# Designing an antibody Fv against a Bacillota AIG2-like protein

The target is a gamma-glutamylcyclotransferase AIG2-like domain-containing protein from Bacillota.

Target sequence: MIKHVFVYGTLMSGLANHHVLKPYIKAIEPAKTAGRIYHLPYGYPAYCDDDGNGEVTGELVELKDIDQALVSLDQLEDYFGPGCANNLYDRIVRPVIAADGRIVDAYIYAWHDRESLAVLGELVPGGDWREYIRNVSAPPWRLG

Starting Fv, numbered sequentially along each chain: VH: QVQLQESGPGLVAPSQSLSITCTVSGFPLTSKVLNWVRQPPGKGLEWLGMILVGGDTRYNSALKSRLSISKDNSKSQVFLKMNSLHTDDTARYYCARMGSTGLEYWGQGTTVTVSS VL: DIVLTQSPASLSASVGETVTITCRASGNINILLAWYQQKQGKSPQLLVYYAKRLLDGVPSRFSGSGSGTQYSLKINSLQPDDFGSYYCQHFKNSLTFGGGTKLEIK

Computed backbone of the complex, before any changes:
């Protein structure tokens, strides 16, 4: 059924948690979806799906061994199931647009408590967290 | 599955340094923020500092000049170092993993006594 | 740094009573506040996050409330297991704890 995940943060290729995803990758490609992402004070981002006009840049990953992959990803993201109050992220399904224009339904991990997100984090302009952390790291002068 | 365990020296002399190790399991250190908290005997909780997923640190401003937090992601270990110990640094030292807002998982703590 | 002032510092109550513990912040912390319970000889345990959200497994007789600079933890119908110390902590820009409230059996 759903056999793709969209990643926008530390799970992306070349980033710190990609190793969690790597055993399950059948294919991976650049992609975008609607919404917003925030950079959290903890050093990782949070996706919010409540802005259809926003755009998030990330990667569409086709998974092999989907059940095992989701166990590992759910554990990383502290997703314990639908409606659980202890969820850090919720696993939801969103349409994702690949670079060639294909539209694919994929799992995305969205921040659980959306009401507090703008208080907790900083909006990532343009929705590209990889670009955001490159600029933040290289020019730390503004965030000190 | 999530476990945190502190290991420290027990007894340390004044003016020396304290080193405590928090060993974690059930998650990679690249995914969660770890905190250090202490509690002197019969007193309240005092936040010492935290280490973010990328390695940046934040410290209690009153103790900042004496504290250093670091980690080794590959060994699943977080380290606390405190210099220039006083007898009132005697406390139980905890490591704790941060959730969205709040410290969800705590180690059992390790007692450090600073005494001649 | 934002300072949290907990009141009262200690409180005696009987099983079955309802108690309220307050946490006052020196600046707006925008619901970035947690409550902890610590039983004698044990590690603290998170009860409430985002000022009012209960962790799974926390009894519904606990409730958190507040906004801005004023926050409360209410415990309805105290049980023997509820006696111990309670702490608030904010997450605005440093993560300081309140001074604690010791809840004792009357």
């Amino acid at each position: 059924m759903i056999k793709h995940v969209f990643v926008y943060g530390t799970l992306m290729s070349g980033l710190a948690n990609h190793h969690v995803l790597k055993p399950y990758i059948k294919a991976i490609e650049p992609a975008k979806t609607a919404g917003r992402i925030y950079h959290l004070p903890y050093g990782y981002p949070a996706y919010c799906d409540d802005d259809g006009n926003g755009e998030v840049t990330g990667e569409l990953v086709e998974l092999k061994d989907i059940d095992q992959a989701l166990v590992s990803l759910d554990q990383l993201e502290d997703y314990f199931g639908p409606g659980c109050a202890n969820n850090l992220y919720d696993r939801i399904v969103r349409p994702v647009i690949a670079a060639d224009g294909r539209i694919v339904d994929a799992y995305i991990y969205a921040w659980h408590d959306r009401e507090s997100l703008a208080v907790l984090g900083e909006l990532v302009p343009g929705g590209d967290w990889r670009e955001y952390i490159r600029n933040v790291s290289a020019p730390p002068w503004r965030l000190g | 599955q999530v476990q945190l365990q502190e290991s420290g020296p027990g007894l340390v002399a004044p003016s020396q340094s304290l080193s405590i190790t928090c060993t974690v399991s059930g998650f990679p250190l690249t995914s969660k923020v770890l905190n250090w908290v202490r509690q002197p005997p019969g007193k309240g909780l005092e936040w010492l500092g935290m280490i973010l997923v990328g390695g940046d640190t934040r410290y209690n401003s009153a103790l900042k000049s004496r504290l250093s937090i670091s980690k080794d992601n590959s060994k699943s270990q977080v380290f606390l170092k405190m210099n220039s110990l006083h007898t009132d640094d005697t406390a139980r030292y905890y490591c704790a993993r941060m959730g969205s807002t709040g410290l969800e998982y705590w180690g059992q703590g390790t007692t450090v006594t600073v005494s001649s | 740094d934002i300072v949290l002032t907990q009141s009262p510092a200690s409180l005696s109550a009987s099983v079955g009573e309802t108690v309220t513990i307050t946490c006052r912040a020196s600046g707006n912390i925008n619901i970035l506040l947690a409550w902890y319970q610590q039983k004698q000889g044990k590690s603290p345990q998170l009860l409430v996050y985002y000022a009012k959200r209960l962790l799974d497994g926390v009894p519904s007789r606990f409730s958190g409330s507040g906004s801005g600079t004023q926050y409360s933890l209410k415990i309805n119908s105290l049980q023997p297991d509820d006696f111990g110390s309670y702490y608030c902590q904010h997450f605005k820009n440093s993560l300081t704890f309140g001074g604690g409230t010791k809840l004792e059996i009357k």

All structures and binding effects here are predicted by computation, and none has been measured.

## Around target Asp78, Val119 and Tyr42

Q: Does heavy-chain Lys32Val/light-chain Leu32Trp affect binding?

A: It seems to: predicted binding weakens, so the starting design remains the baseline. Heavy-chain Lys32 forms a salt bridge with target Asp78 and a hydrogen bond to the backbone of target Leu76, while light-chain Leu32 rests against target Val119. Valine can make neither polar contact, but the variant has no reliable placement, and neither swap can be blamed alone.

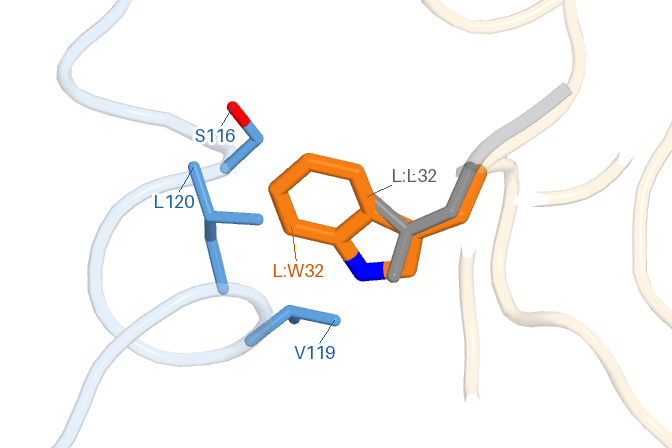
Light-chain Leu32Trp laid onto the earlier pose, with the old side chain gray, the new one orange and target Ser116, Val119 and Leu120 blue. Throughout, dashed lines are the polar contacts of just the one model drawn; a bond that most other predictions lack is treated as absent in the text.

Q: How does heavy-chain Met98Glu change binding?

A: It erodes modelled binding and is dropped. Met98 lies against target Tyr42. The variant's position is uncertain, but a carboxylate probably suits that aromatic ring less than methionine does.

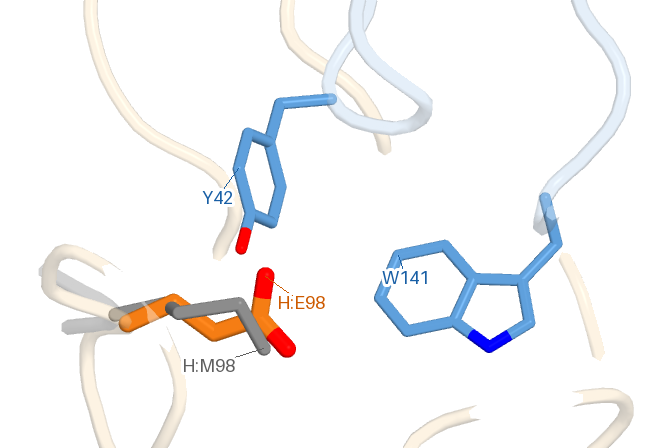
Heavy-chain Met98Glu beside target Tyr42 and Trp141.

## The light-chain side of the interface

Q: Does light-chain Arg53Leu reduce affinity?

A: Yes, predicted affinity falls, and the baseline stays. Arg53 forms a salt bridge with target Asp113, which leucine cannot reproduce. No dependable model of the new complex emerges.

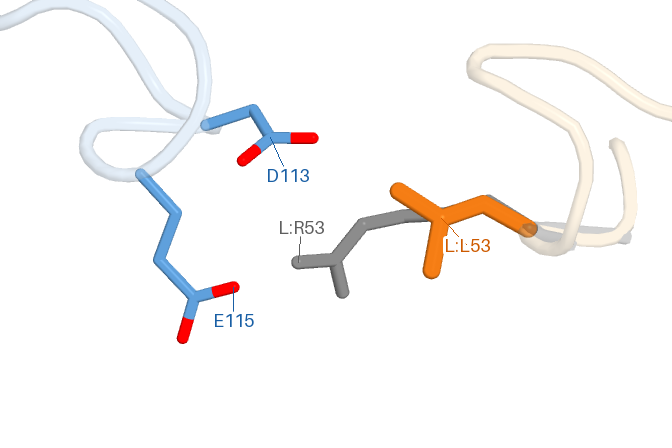
Light-chain Arg53Leu laid onto the earlier pose, near target Asp113 and Glu115.

Q: What's the verdict on light-chain Arg53Ser?

A: Unfavourable, with weaker predicted binding, so it is discarded. The binding geometry is again unresolved. Since both a small polar residue and a hydrophobic one fall short, losing the positive charge facing target Asp113 is the likely cause.

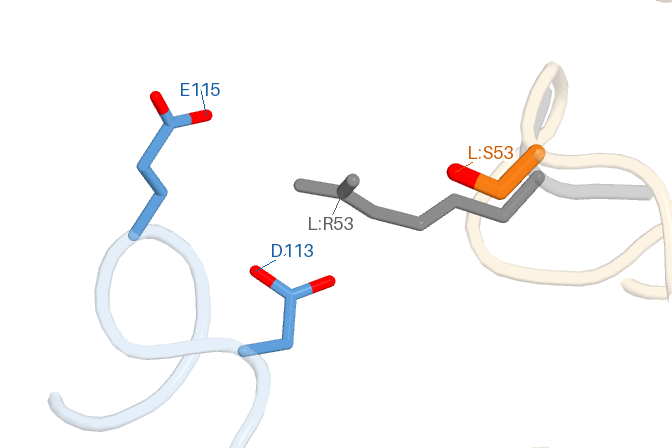
Light-chain Arg53Ser laid onto the earlier pose, near target Asp113 and Glu115.

Q: Does light-chain Arg53Lys affect binding?

A: It seems to: computed binding improves, and this becomes the baseline. Lysine keeps the salt bridge and also nestles against target Asp113, while light-chain Tyr49 gains a hydrogen bond and close contact with that aspartate. A slimmer cation may leave room for the tyrosine.

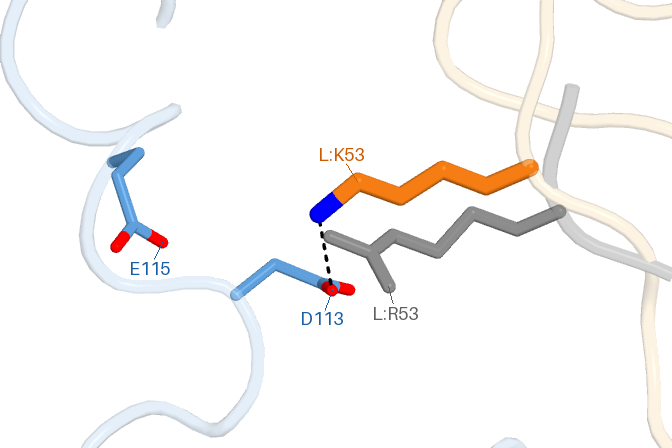
Light-chain Arg53Lys beside target Asp113 and Glu115.

Q: How does light-chain Leu54Asn/Phe91Gln change binding?

A: It leaves predicted binding about as is, and neither swap is kept. Position 54 only grazes target Ala85 either way. Phe91 has no consistent partner, and Gln91 merely brushes target Tyr42 and Leu120. Shifts elsewhere may cancel out: for instance, light-chain Asp56 and Lys92 gain hydrogen bonds to the target backbone, while heavy-chain Ser100 loses its bond to target Tyr42.

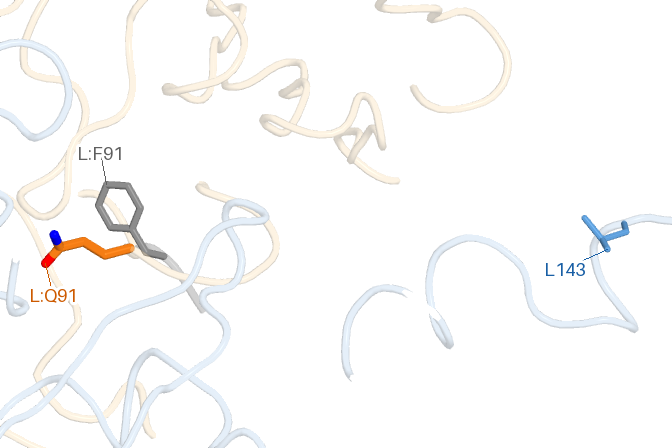
Light-chain Phe91Gln beside target Leu143.

## The target's Asp78 patch and Val119 edge

Q: Does heavy-chain Lys32Arg/light-chain Leu55Met reduce affinity?

A: No, predicted affinity rises greatly, and both swaps enter the baseline. Going into this round, Lys32 only hydrogen-bonds to the backbone of target Leu76. Arg32 keeps that bond, forms a salt bridge with target Asp78 and reaches target Leu88, plausibly because its broad guanidinium group can serve several partners.

Met55 settles against target Asn86, which Leu55 only skimmed, and light-chain Asp56 gains a hydrogen bond to that residue's backbone. Heavy-chain Ser31 loses contact with target Leu76. The two swaps' contributions cannot be separated.

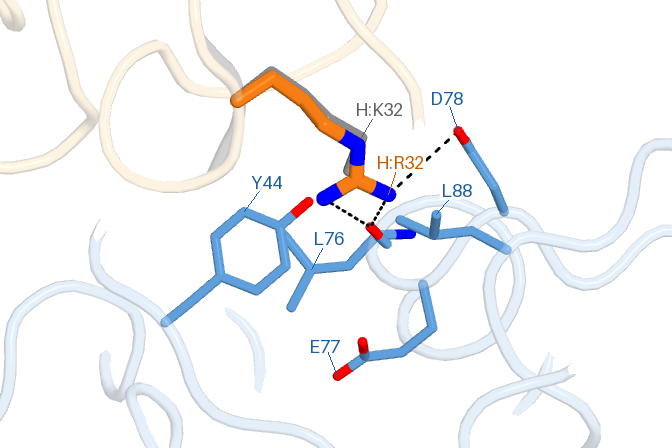
Heavy-chain Lys32Arg among target Tyr44, Leu76, Glu77, Asp78 and Leu88.

Q: What's the verdict on heavy-chain Arg97Lys?

A: Unfavourable: modelled binding weakens, so arginine stays. Both residues form a salt bridge with target Asp78, so the contacts do not explain the loss. Charge alone is apparently not enough.

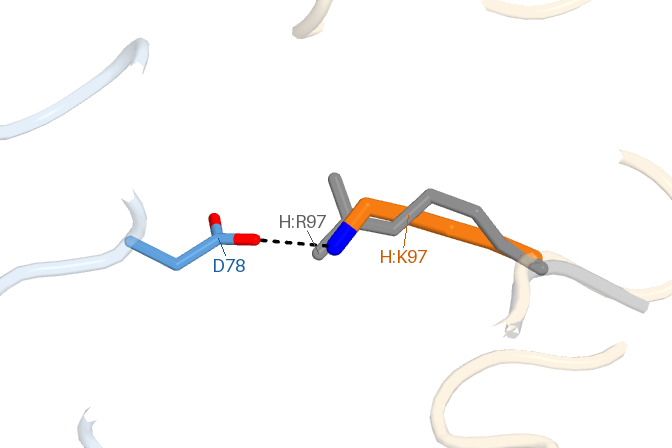
Heavy-chain Arg97Lys beside target Asp78.

Q: Does light-chain Asn30Gly affect binding?

A: It doesn't appear to in the prediction, and the baseline stands. Glycine gives up only a glancing contact with target Val119, while light-chain Phe91 gains contact with target Tyr42. The asparagine side chain probably contributes little.

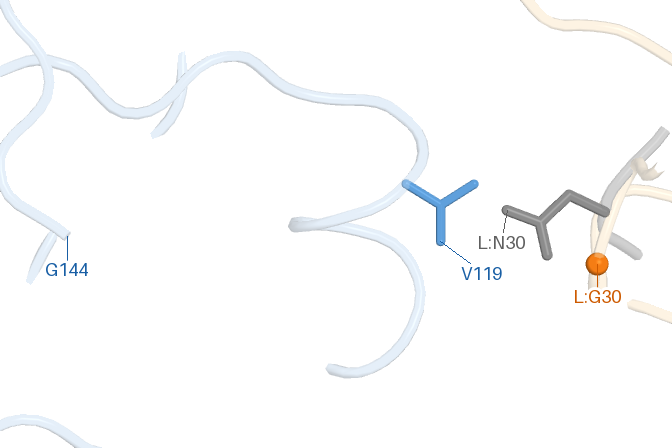
Light-chain Asn30Gly near target Val119 and Gly144.

Q: How does heavy-chain Gly99Glu change binding?

A: It severely erodes predicted binding and is rejected. Gly99 sits just within reach of target Tyr42, Tyr44 and Leu88. The variant cannot be placed with confidence, but glutamate may crowd this space and bring negative charge near target Asp78.

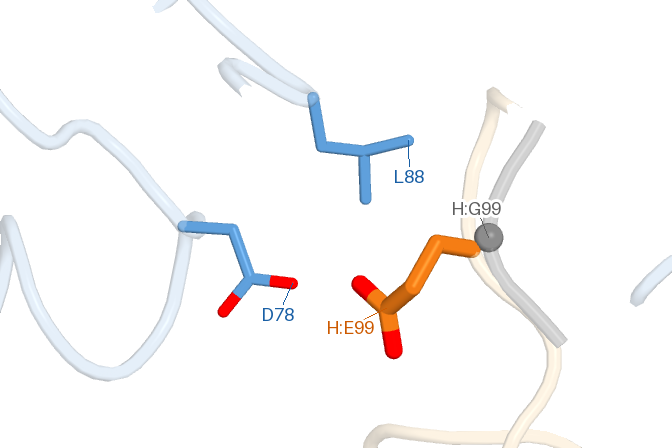
Heavy-chain Gly99Glu laid onto the earlier pose, near target Asp78 and Leu88.

Q: Does light-chain Asn30Trp reduce affinity?

A: Yes, computed affinity drops sharply, so asparagine stays. Despite its size, tryptophan also only grazes target Val119, and heavy-chain Leu52 loses contact with target Tyr42. Since glycine is tolerated, bulk may be the problem, though the contacts hardly explain so large a loss.

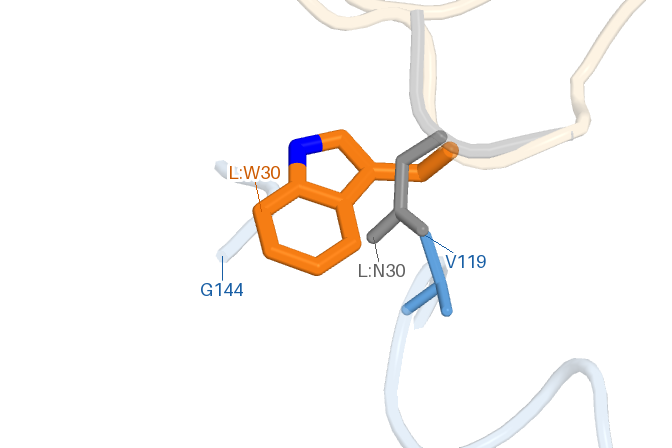
Light-chain Asn30Trp near target Val119 and Gly144.

Q: What's the verdict on heavy-chain Arg32His?

A: Unfavourable, with weaker expected binding, and the baseline holds. Arginine's contacts with target Leu76, Asp78 and Leu88 vanish, and the antibody sits differently, leaving histidine without a stable partner. Shorter and mostly uncharged, histidine probably cannot anchor this patch.

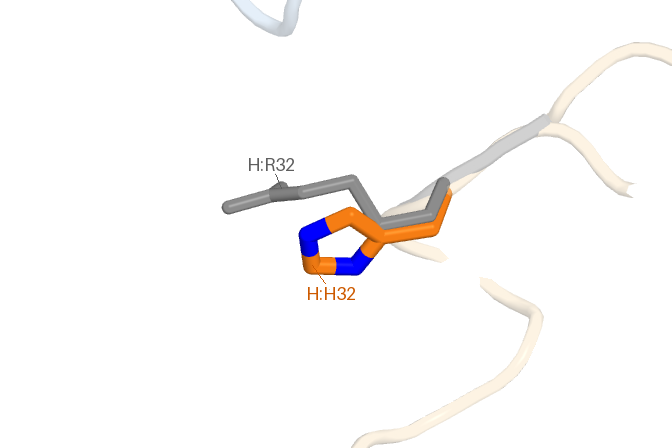
Heavy-chain Arg32His, with the earlier binder laid onto the variant's pose.

## The heavy chain at target Trp141, Tyr42 and Asn86

Q: Does heavy-chain Arg58Asp affect binding?

A: It seems to: predicted binding improves, and the swap joins the baseline. Both side chains lie against target Trp141, and heavy-chain Leu52 loses contact with target Tyr42. These contacts leave the gain unexplained.

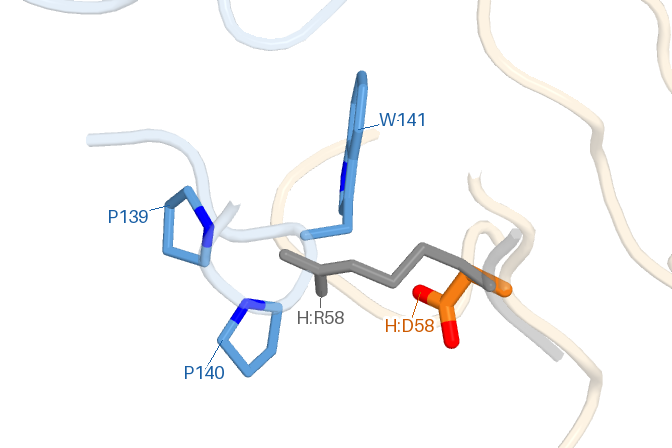
Heavy-chain Arg58Asp beside target Pro139, Pro140 and Trp141.

Q: How does heavy-chain Leu52Thr change binding?

A: It erodes computed binding and is not kept. Leu52 now leans on target Trp141, whereas threonine meets target Tyr42 instead. Light-chain Asp56 also loses contact with target Cys84. The larger hydrophobic side chain may cover the tryptophan better.

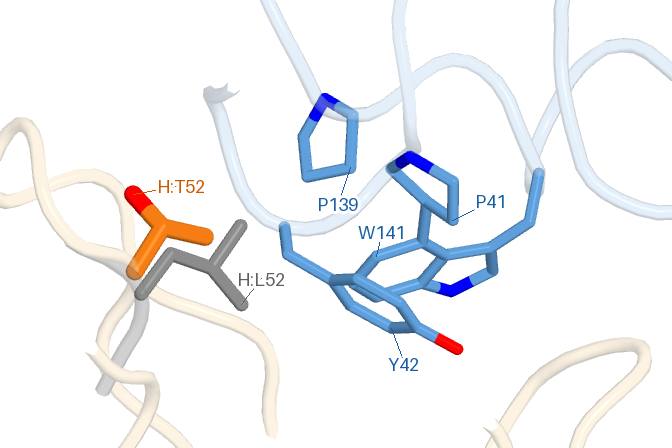
Heavy-chain Leu52Thr among target Pro41, Tyr42, Pro139 and Trp141.

Q: Does heavy-chain Val33Pro reduce affinity?

A: Yes, predicted affinity falls steeply, so valine stays. Both residues touch target Tyr42, and heavy-chain Arg32 even regains contact with target Leu88, so the contacts offer no explanation. Proline may strain the loop by restricting its backbone and removing an amide hydrogen.

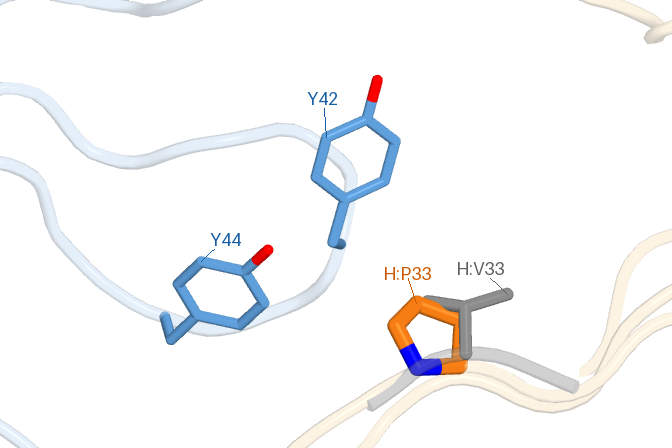
Heavy-chain Val33Pro beside target Tyr42 and Tyr44.

Q: What's the verdict on heavy-chain Glu104Arg?

A: Neutral: modelled binding is about unchanged, and the baseline stays. Glu104 sits near the like-charged target Asp78, while arginine contacts target Asn86 and hydrogen-bonds to its backbone. Why this seemingly better chemistry brings no gain is unclear.

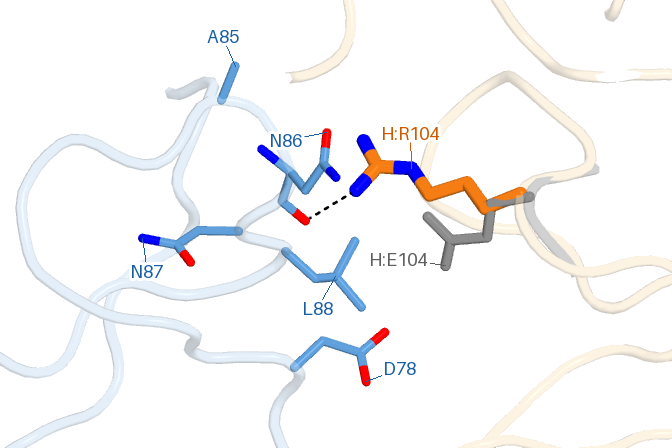
Heavy-chain Glu104Arg near target Asp78, Ala85, Asn86, Asn87 and Leu88.

## The whole interface

The best design carries heavy-chain Lys32Arg/Arg58Asp and light-chain Arg53Lys/Leu55Met, and is predicted to bind far better than the starting Fv, with a confidently modelled interface.

Final sequence: VH: QVQLQESGPGLVAPSQSLSITCTVSGFPLTSRVLNWVRQPPGKGLEWLGMILVGGDTDYNSALKSRLSISKDNSKSQVFLKMNSLHTDDTARYYCARMGSTGLEYWGQGTTVTVSS VL: DIVLTQSPASLSASVGETVTITCRASGNINILLAWYQQKQGKSPQLLVYYAKKLMDGVPSRFSGSGSGTQYSLKINSLQPDDFGSYYCQHFKNSLTFGGGTKLEIK

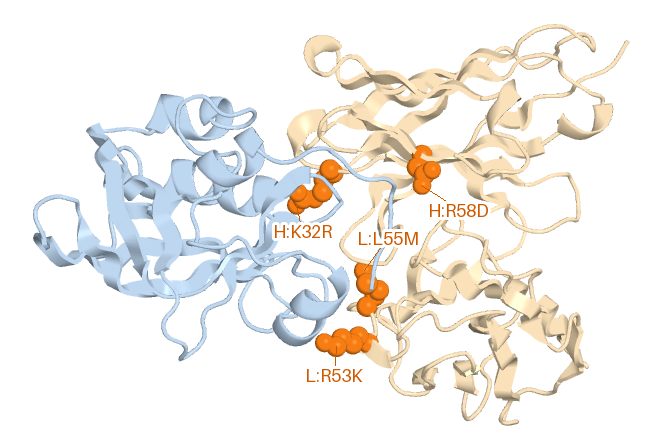
The final complex, with the target pale blue, the binder pale orange and side chains that differ from the start as orange spheres.

The predictions favor specific cations facing the target's aspartates: arginine at heavy-chain 32 and 97 for Asp78, and lysine at light-chain 53 for Asp113. The gain with heavy-chain Arg32 comes together with light-chain Met55, which meets target Asn86 alongside light-chain Asp56.

Around target Tyr42 and Trp141, they favor hydrophobic heavy-chain Val33, Leu52 and Met98, with aspartate over arginine at heavy-chain 58. Hydrogen bonds from heavy-chain Gly26, Thr30 and Val53 appear in both the starting and final models, but no round tests them.

The predictions argue against glutamate at heavy-chain 98 or 99, proline at heavy-chain 33, tryptophan at light-chain 30, and losing the positive charge at heavy-chain 32 or light-chain 53.